Mutations in a minibinder against the ribonuclease P protein

The target was the ribonuclease P protein component from Desulfobotulus: MQGFFTKGDRLRKRGAFVKLSKTGTKVHSRYFLALFSGNAFSRPRVGITASRKVGNAVKRNRIKRLVREYFRTCGKMQVTGCLDIHVIAKREVVDQTSDRIFSSLQDLFEKIERRSGDLSA

The starting design was a minibinder of 66 residues: MSPMDRLAERIIGMLEEAASQGSEEGMDRALSMIEQANFSERRFDEVVEALTDALIEFFFVRAAMQ

Here is the predicted structure of the unmutated complex.
Amino acid sequence: MQGFFTKGDRLRKRGAFVKLSKTGTKVHSRYFLALFSGNAFSRPRVGITASRKVGNAVKRNRIKRLVREYFRTCGKMQVTGCLDIHVIAKREVVDQTSDRIFSSLQDLFEKIERRSGDLSA
Amino acid sequence: MSPMDRLAERIIGMLEEAASQGSEEGMDRALSMIEQANFSERRFDEVVEALTDALIEFFFVRAAMQ
């Protein structure tokens, strides 16, 4: 059974990001900020934002693809709760290698799992 | 300029100010206004982009404040 990124894995509803920004739990890694909160769905969902300050559209789309790839292959398995997660790219991520980006995402998702475990106690 | 355009510009300014000051209260006020407003998709995208930048700056500034 392979991990894959489906349409249902996307966090796209208008206002969801705003709600997470106000009430969600926040964690950091070297290249990313993440906001998350529990959801009423049967699986984790991820949204990704990279502002224009991160780079041009090609660079921003690369970062988004790498985050989706990480979530599909690793991050989905790292989280046990049904969470809405929004990942925000920091400027420092641009032009970094995929290995360094994945290492930062691994750290991020480890923190998400740890903090979500604390909240469920 | 429309009233919704003025509101979006005001909110973006509030986000920038709150982020530069590391003000949790300022961020909360701006977020509440975004939740209550009924922006067009284009204006909402602009506000969300400003929010994204503000969040990153906010956490950077607060880390520097100790």

The site combined a target helix bearing R14, F17, V18, S21 and K22 with strand residues K26, H28, L33, T49 and I88 and the stretch from S51 to K53. It thus offered nonpolar side chains among many positive charges. Helix 2 of the starting binder lay against target V18, S21 and K22, while helix 3 reached across the target helix, the strands and S51 to K53.

All structures and binding outcomes here are computed predictions, with no experimental measurement behind them. Each variant was compared with the reference, the best design up to that point, which was initially the starting design. Mutations always refer to the binder.

The variant N38D/D53Y was predicted to bind worse than the reference. Binder N38 had only grazed target R14, whereas D53 had formed a hydrogen bond to target S51 and rested against K53. The variant could not be placed reliably on the target, so its new contacts were unknown, and the effects of the two mutations could not be separated.

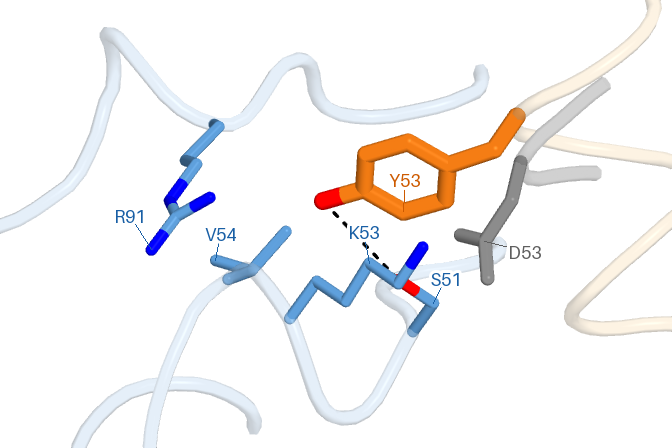
D53Y near target S51, K53, V54 and R91, with the old side chain gray, the new one orange and target residues blue. Here and below, any dashes link polar atoms that lie close in one sampled model; the discussion ignores those that don't recur across predictions.

T52L reduced predicted binding. The threonine, on binder helix 3, had packed against target T49, and the leucine variant had no dependable modelled position. Leucine is longer and lacks a hydroxyl, so it may have fitted poorly against the strand.

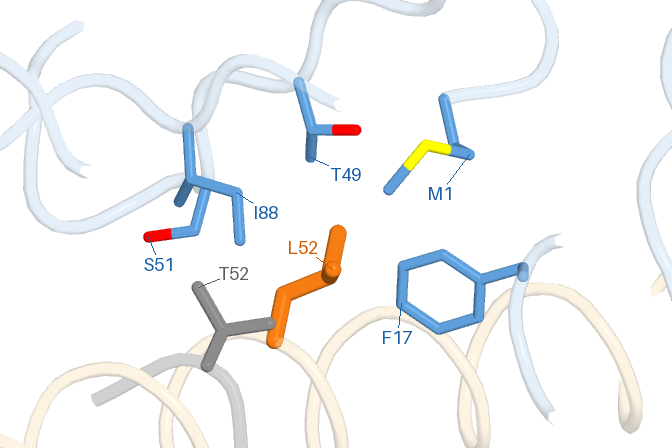
T52L with target F17, T49, S51 and I88.

D53W gave a poorer predicted binder. Its placement was uncertain, but a bulky indole would be unlikely to reproduce the aspartate's hydrogen bond to target S51, and it offers no negative charge to target K53.

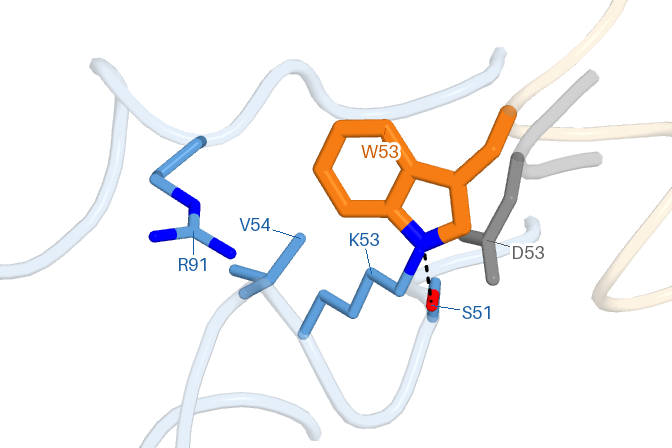
D53W with target S51, K53, V54 and R91.

With S32D/I56W, predicted binding was reduced. Binder S32 had made a hydrogen bond to target K22, and binder I56 a nonpolar contact with target I88. No trustworthy arrangement emerged for the variant. Tryptophan may have crowded the strand surface, although neither mutation was tested alone.

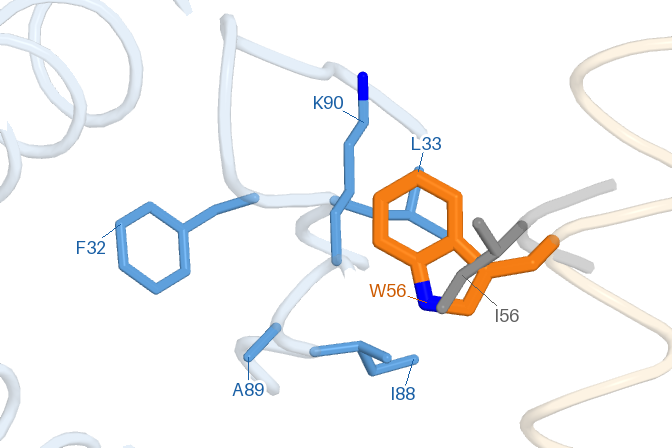
I56W with target L33, I88, A89 and K90.

D53A was predicted to bind worse, and its position on the target was unresolved. Alanine is too small for crowding to be a likely cause. The result pointed instead to the loss of the carboxylate that had engaged target S51 beside K53.

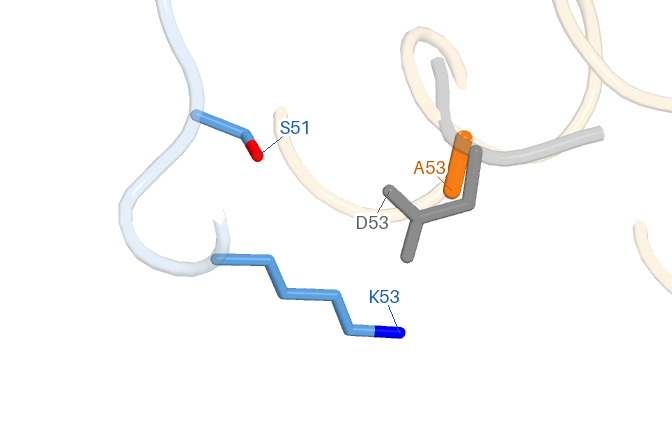
D53A with target S51 and K53.

The pair E35L/E41F made a far poorer predicted binder. Binder E35 had packed against target V18 and formed a salt bridge with K22, while binder E41 had lightly touched target R14. The new complex could not be modelled with confidence. Removing two acidic groups facing a basic surface was a plausible cause, but the share of each was unknown.

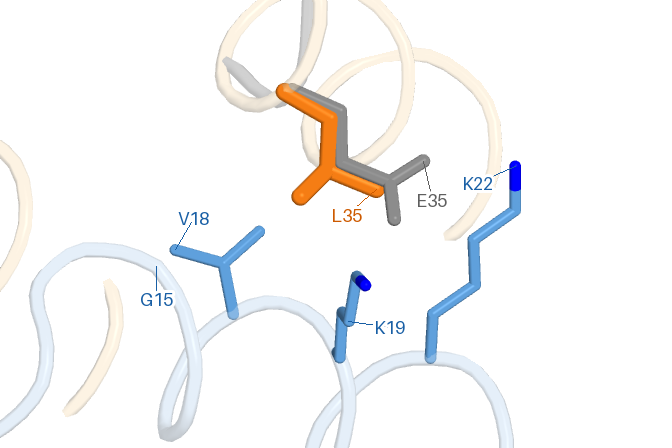
E35L, with the variant laid onto the earlier design's pose, near target G15, V18, K19 and K22.

Predicted binding was reduced by D53H, which also left the binder without a reliable placement. Histidine can form hydrogen bonds, but it differs from aspartate in shape and has no negative charge. Together, the substitutions at this position suggested that target S51 and K53 were best matched by a short acidic side chain.

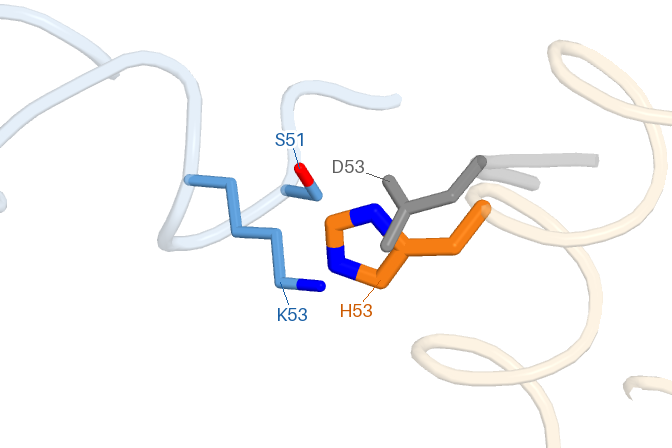
D53H with target S51 and K53.

The variant D28N/F60E was predicted to bind better. Neither original residue had kept a consistent contact with the target. Afterwards binder N28 just brushed target K22, and binder E60 lay near target E92, a pairing of like charges that would ordinarily be unfavorable. These contacts did not explain the gain. Both mutations were carried forward in the new reference.

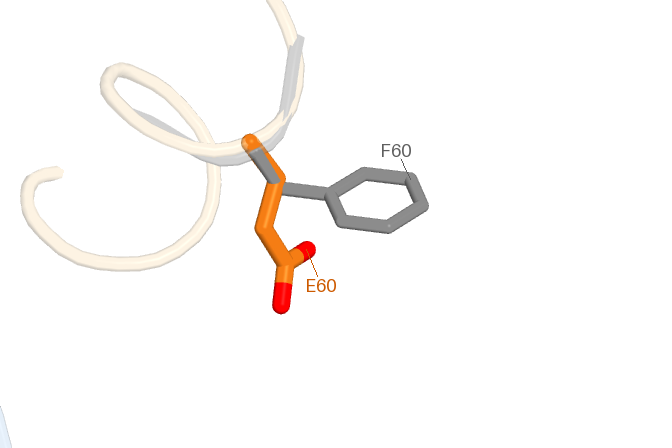
F60E, with no target residue close enough to be drawn.

F59K lowered predicted binding. The phenylalanine on binder helix 3 had lain against target K26, H28 and L33, and lysine kept only H28. Elsewhere, binder L55 lost target F17, although binder T52 and I56 gained packing with target I88 and K90, respectively, and binder D53 gained a salt bridge to target K53. The lost nonpolar packing and a positive charge near target K26 probably outweighed these additions.

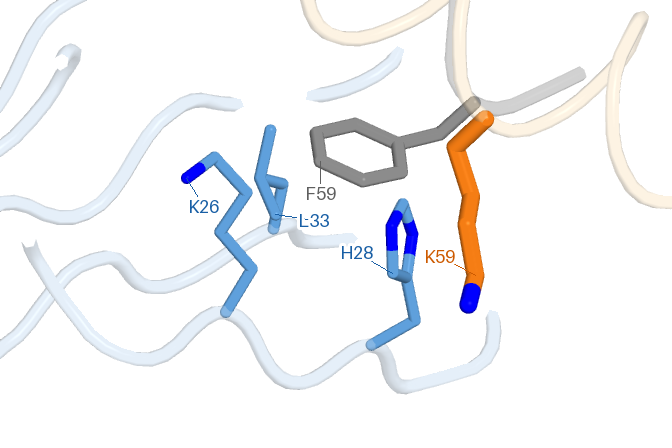
F59K with target K26, H28 and L33.

S32Y was a poorer predicted binder than the reference. The serine's hydrogen bond to target K22 disappeared, and tyrosine found no lasting contact in its place. Both residues carry a hydroxyl, but the ring presumably held it too far out to meet the lysine.

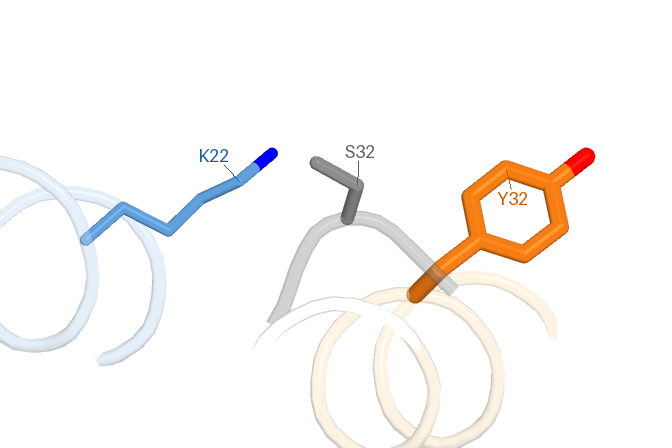
S32Y with target K22.

L31Q left predicted binding about the same. Leucine, on binder helix 2, had packed against target S21 and K22. Glutamine kept the K22 contact and formed hydrogen bonds to both the side chain and backbone of S21. Such bonds may only have repaid the cost of taking a polar group out of water. The reference retained leucine.

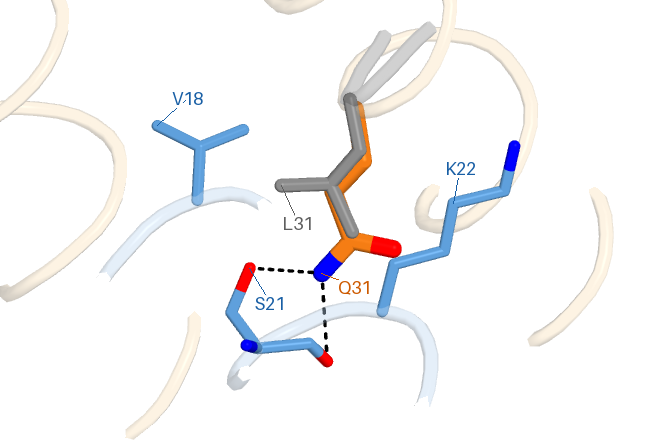
L31Q with target V18, S21 and K22.

Predicted binding improved with F44M. Phenylalanine had contacted target R14 and V18, whereas methionine lay against L11 and R14, and binder V48 now reached target R14 as well. The flexible, still nonpolar chain may have followed this helical surface more closely than a rigid ring. F44M joined the reference.

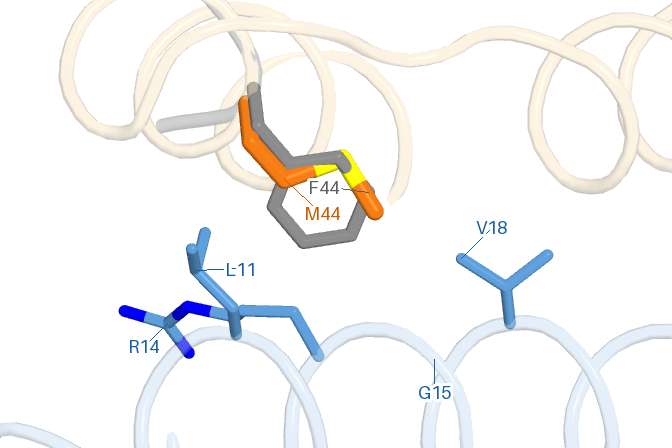
F44M with target L11, R14, G15 and V18.

L55Y was predicted to bind far worse. Leucine, on binder helix 3, had packed against target F17. Tyrosine instead contacted target S21 and K26, with a hydrogen bond to the S21 backbone, and binder L51 lost its contact with target V18. The added polar bond apparently could not make up for disturbing the nonpolar center of the interface.

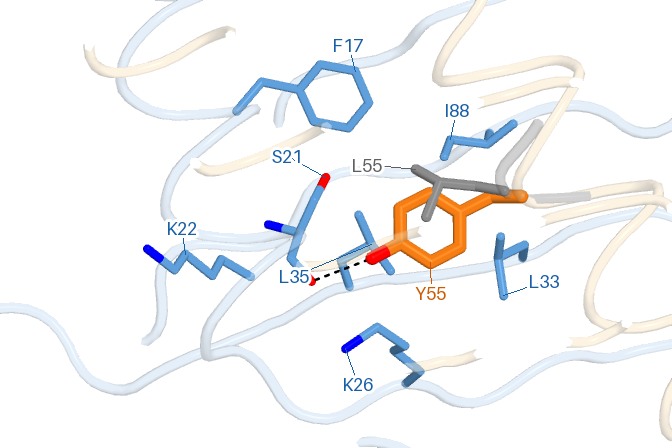
L55Y with target F17, S21, K22, K26, L33, L35 and I88.

F59R greatly reduced predicted binding. In this reference the ring had rested on target K26 and L33. Arginine gave up both to pack against and hydrogen-bond with target H28, while binder E41 gained a contact with target R10. As with lysine, the likely faults were the loss of target L33 and a positive charge on an already basic surface.

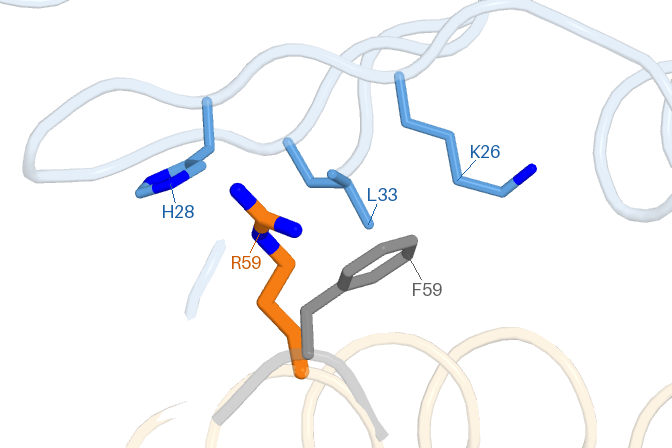
F59R with target K26, H28 and L33.

L31F produced a poorer predicted binder. Phenylalanine touched target S21 and K22 just as leucine had, but binder L55 lost target F17, while binder E49 gained packing against target R52. The larger ring may have shifted the binder enough to loosen the central packing.

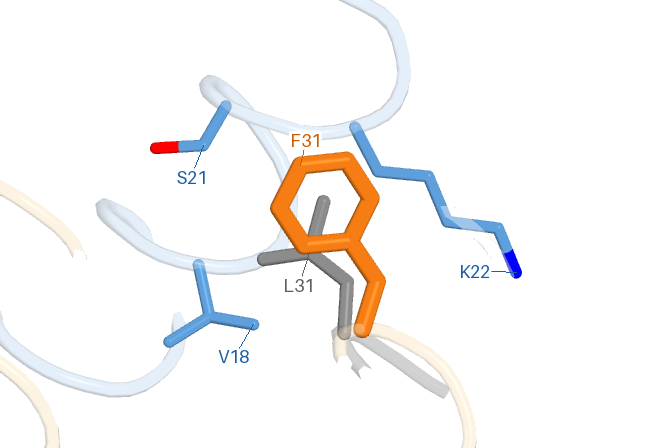
L31F with target V18, S21 and K22.

With F59L, predicted binding was essentially unchanged. Leucine preserved the contacts with target K26 and L33, and binder E49 picked up packing with target R52. An aromatic ring therefore seemed unnecessary here, provided that the side chain remained nonpolar. The mutation was not carried forward.

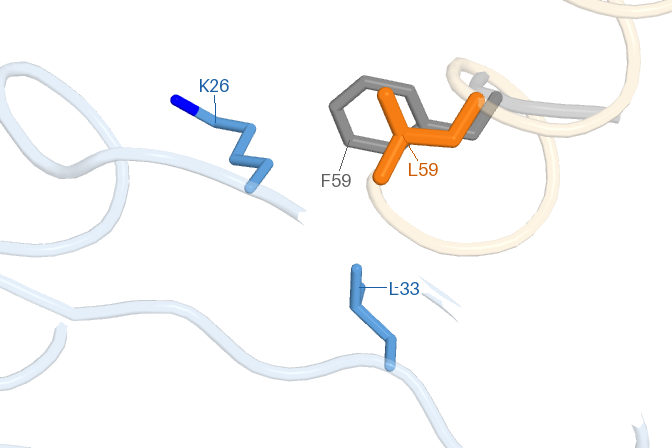
F59L with target K26 and L33.

The combination L31F/E41Y was predicted to bind worse. Binder E41 had formed a salt bridge with target R10 and touched L11; tyrosine packed against target K7, R10 and L11 without the charge pairing. Binder F31 kept target S21 and K22, and once more binder L55 lost target F17 as binder E49 gained target R52. Since L31F had reduced predicted binding alone, the effect of E41Y remained unclear.

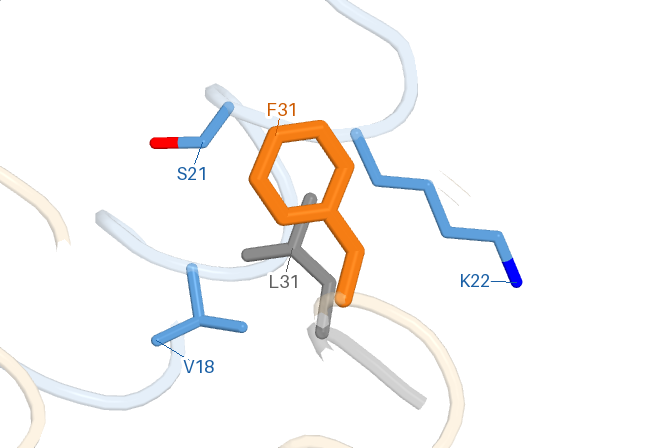
L31F in the double variant, with target V18, S21 and K22.

F59I gave a better predicted binder. Phenylalanine had contacted target K26 and L33, whereas isoleucine packed against H28 and L33. Reaching target H28 was evidently not enough by itself, because lysine and arginine had done so too. A compact, branched nonpolar chain that also held target L33 may have fitted the strands best. F59I entered the reference.

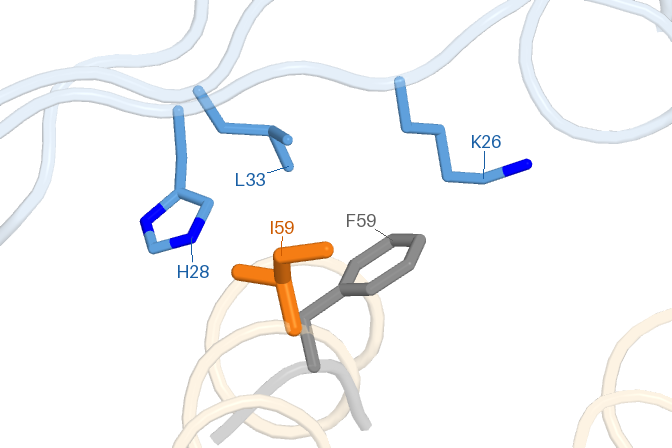
F59I with target K26, H28 and L33.

V48Q reduced predicted binding. Both valine and glutamine packed against target R14 and F17, so the contacts alone did not account for the difference. One possibility was the cost of burying an amide beside the F17 ring without a hydrogen-bond partner.

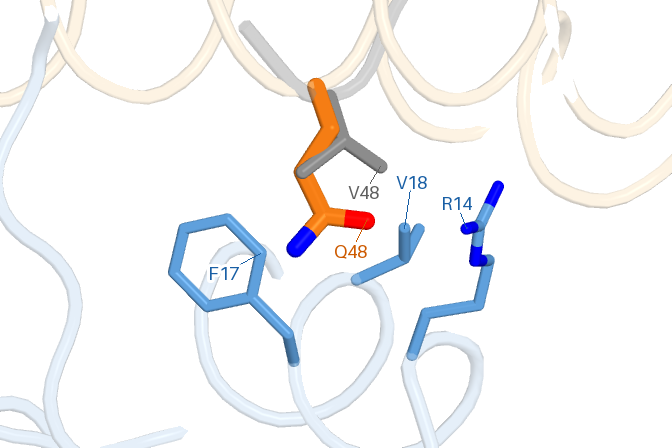
V48Q with target R14, F17 and V18.

The best design overall carried D28N/F44M/F59I/F60E. It was predicted to bind far better than the starting design, and its interface was modelled with confidence. Its sequence was: MSPMDRLAERIIGMLEEAASQGSEEGMNRALSMIEQANFSERRMDEVVEALTDALIEFIEVRAAMQ

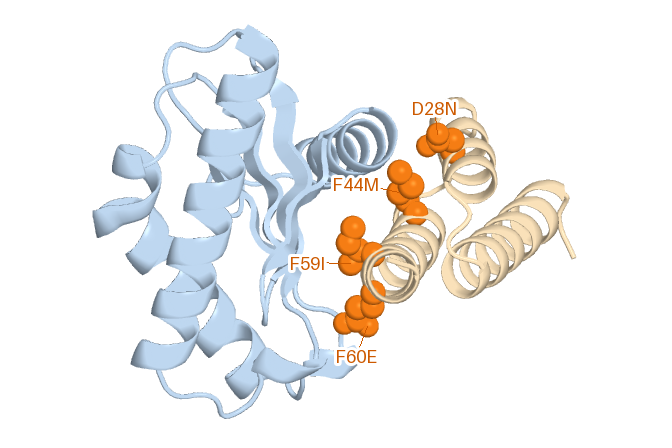
The final complex, with the target pale blue, the binder pale orange and the side chains that differ from the start as orange spheres.

Against this target, the predictions favored a nonpolar center built from aliphatic side chains. Binder I34, V48, L51 and L55 covered target F17 and V18, and binder L55 and I56 met target I88. Flexible methionine suited binder position 44, against target L11 and R14, and isoleucine suited position 59, against target H28 and L33. Position 31 accepted leucine or glutamine. Binder N28 and E60 were favored as a pair, for no evident structural reason.

Around that center, the favored design placed acidic and small polar groups. Binder E35, E41, D45 and D53 formed salt bridges with target K22, R10, R14 and K53, respectively. Binder S32, E49 and D53 made hydrogen bonds to target K22, the R52 backbone and S51, although D45 and E49 were never varied. The predictions argued against replacing binder D53, removing the charges at 35 and 41 together, placing a positive charge at 59, or introducing glutamine at 48 or leucine at 52. They also disfavored the aromatic rings tried at 31, 32 and 55, above all the tyrosine that gave up packing on target F17.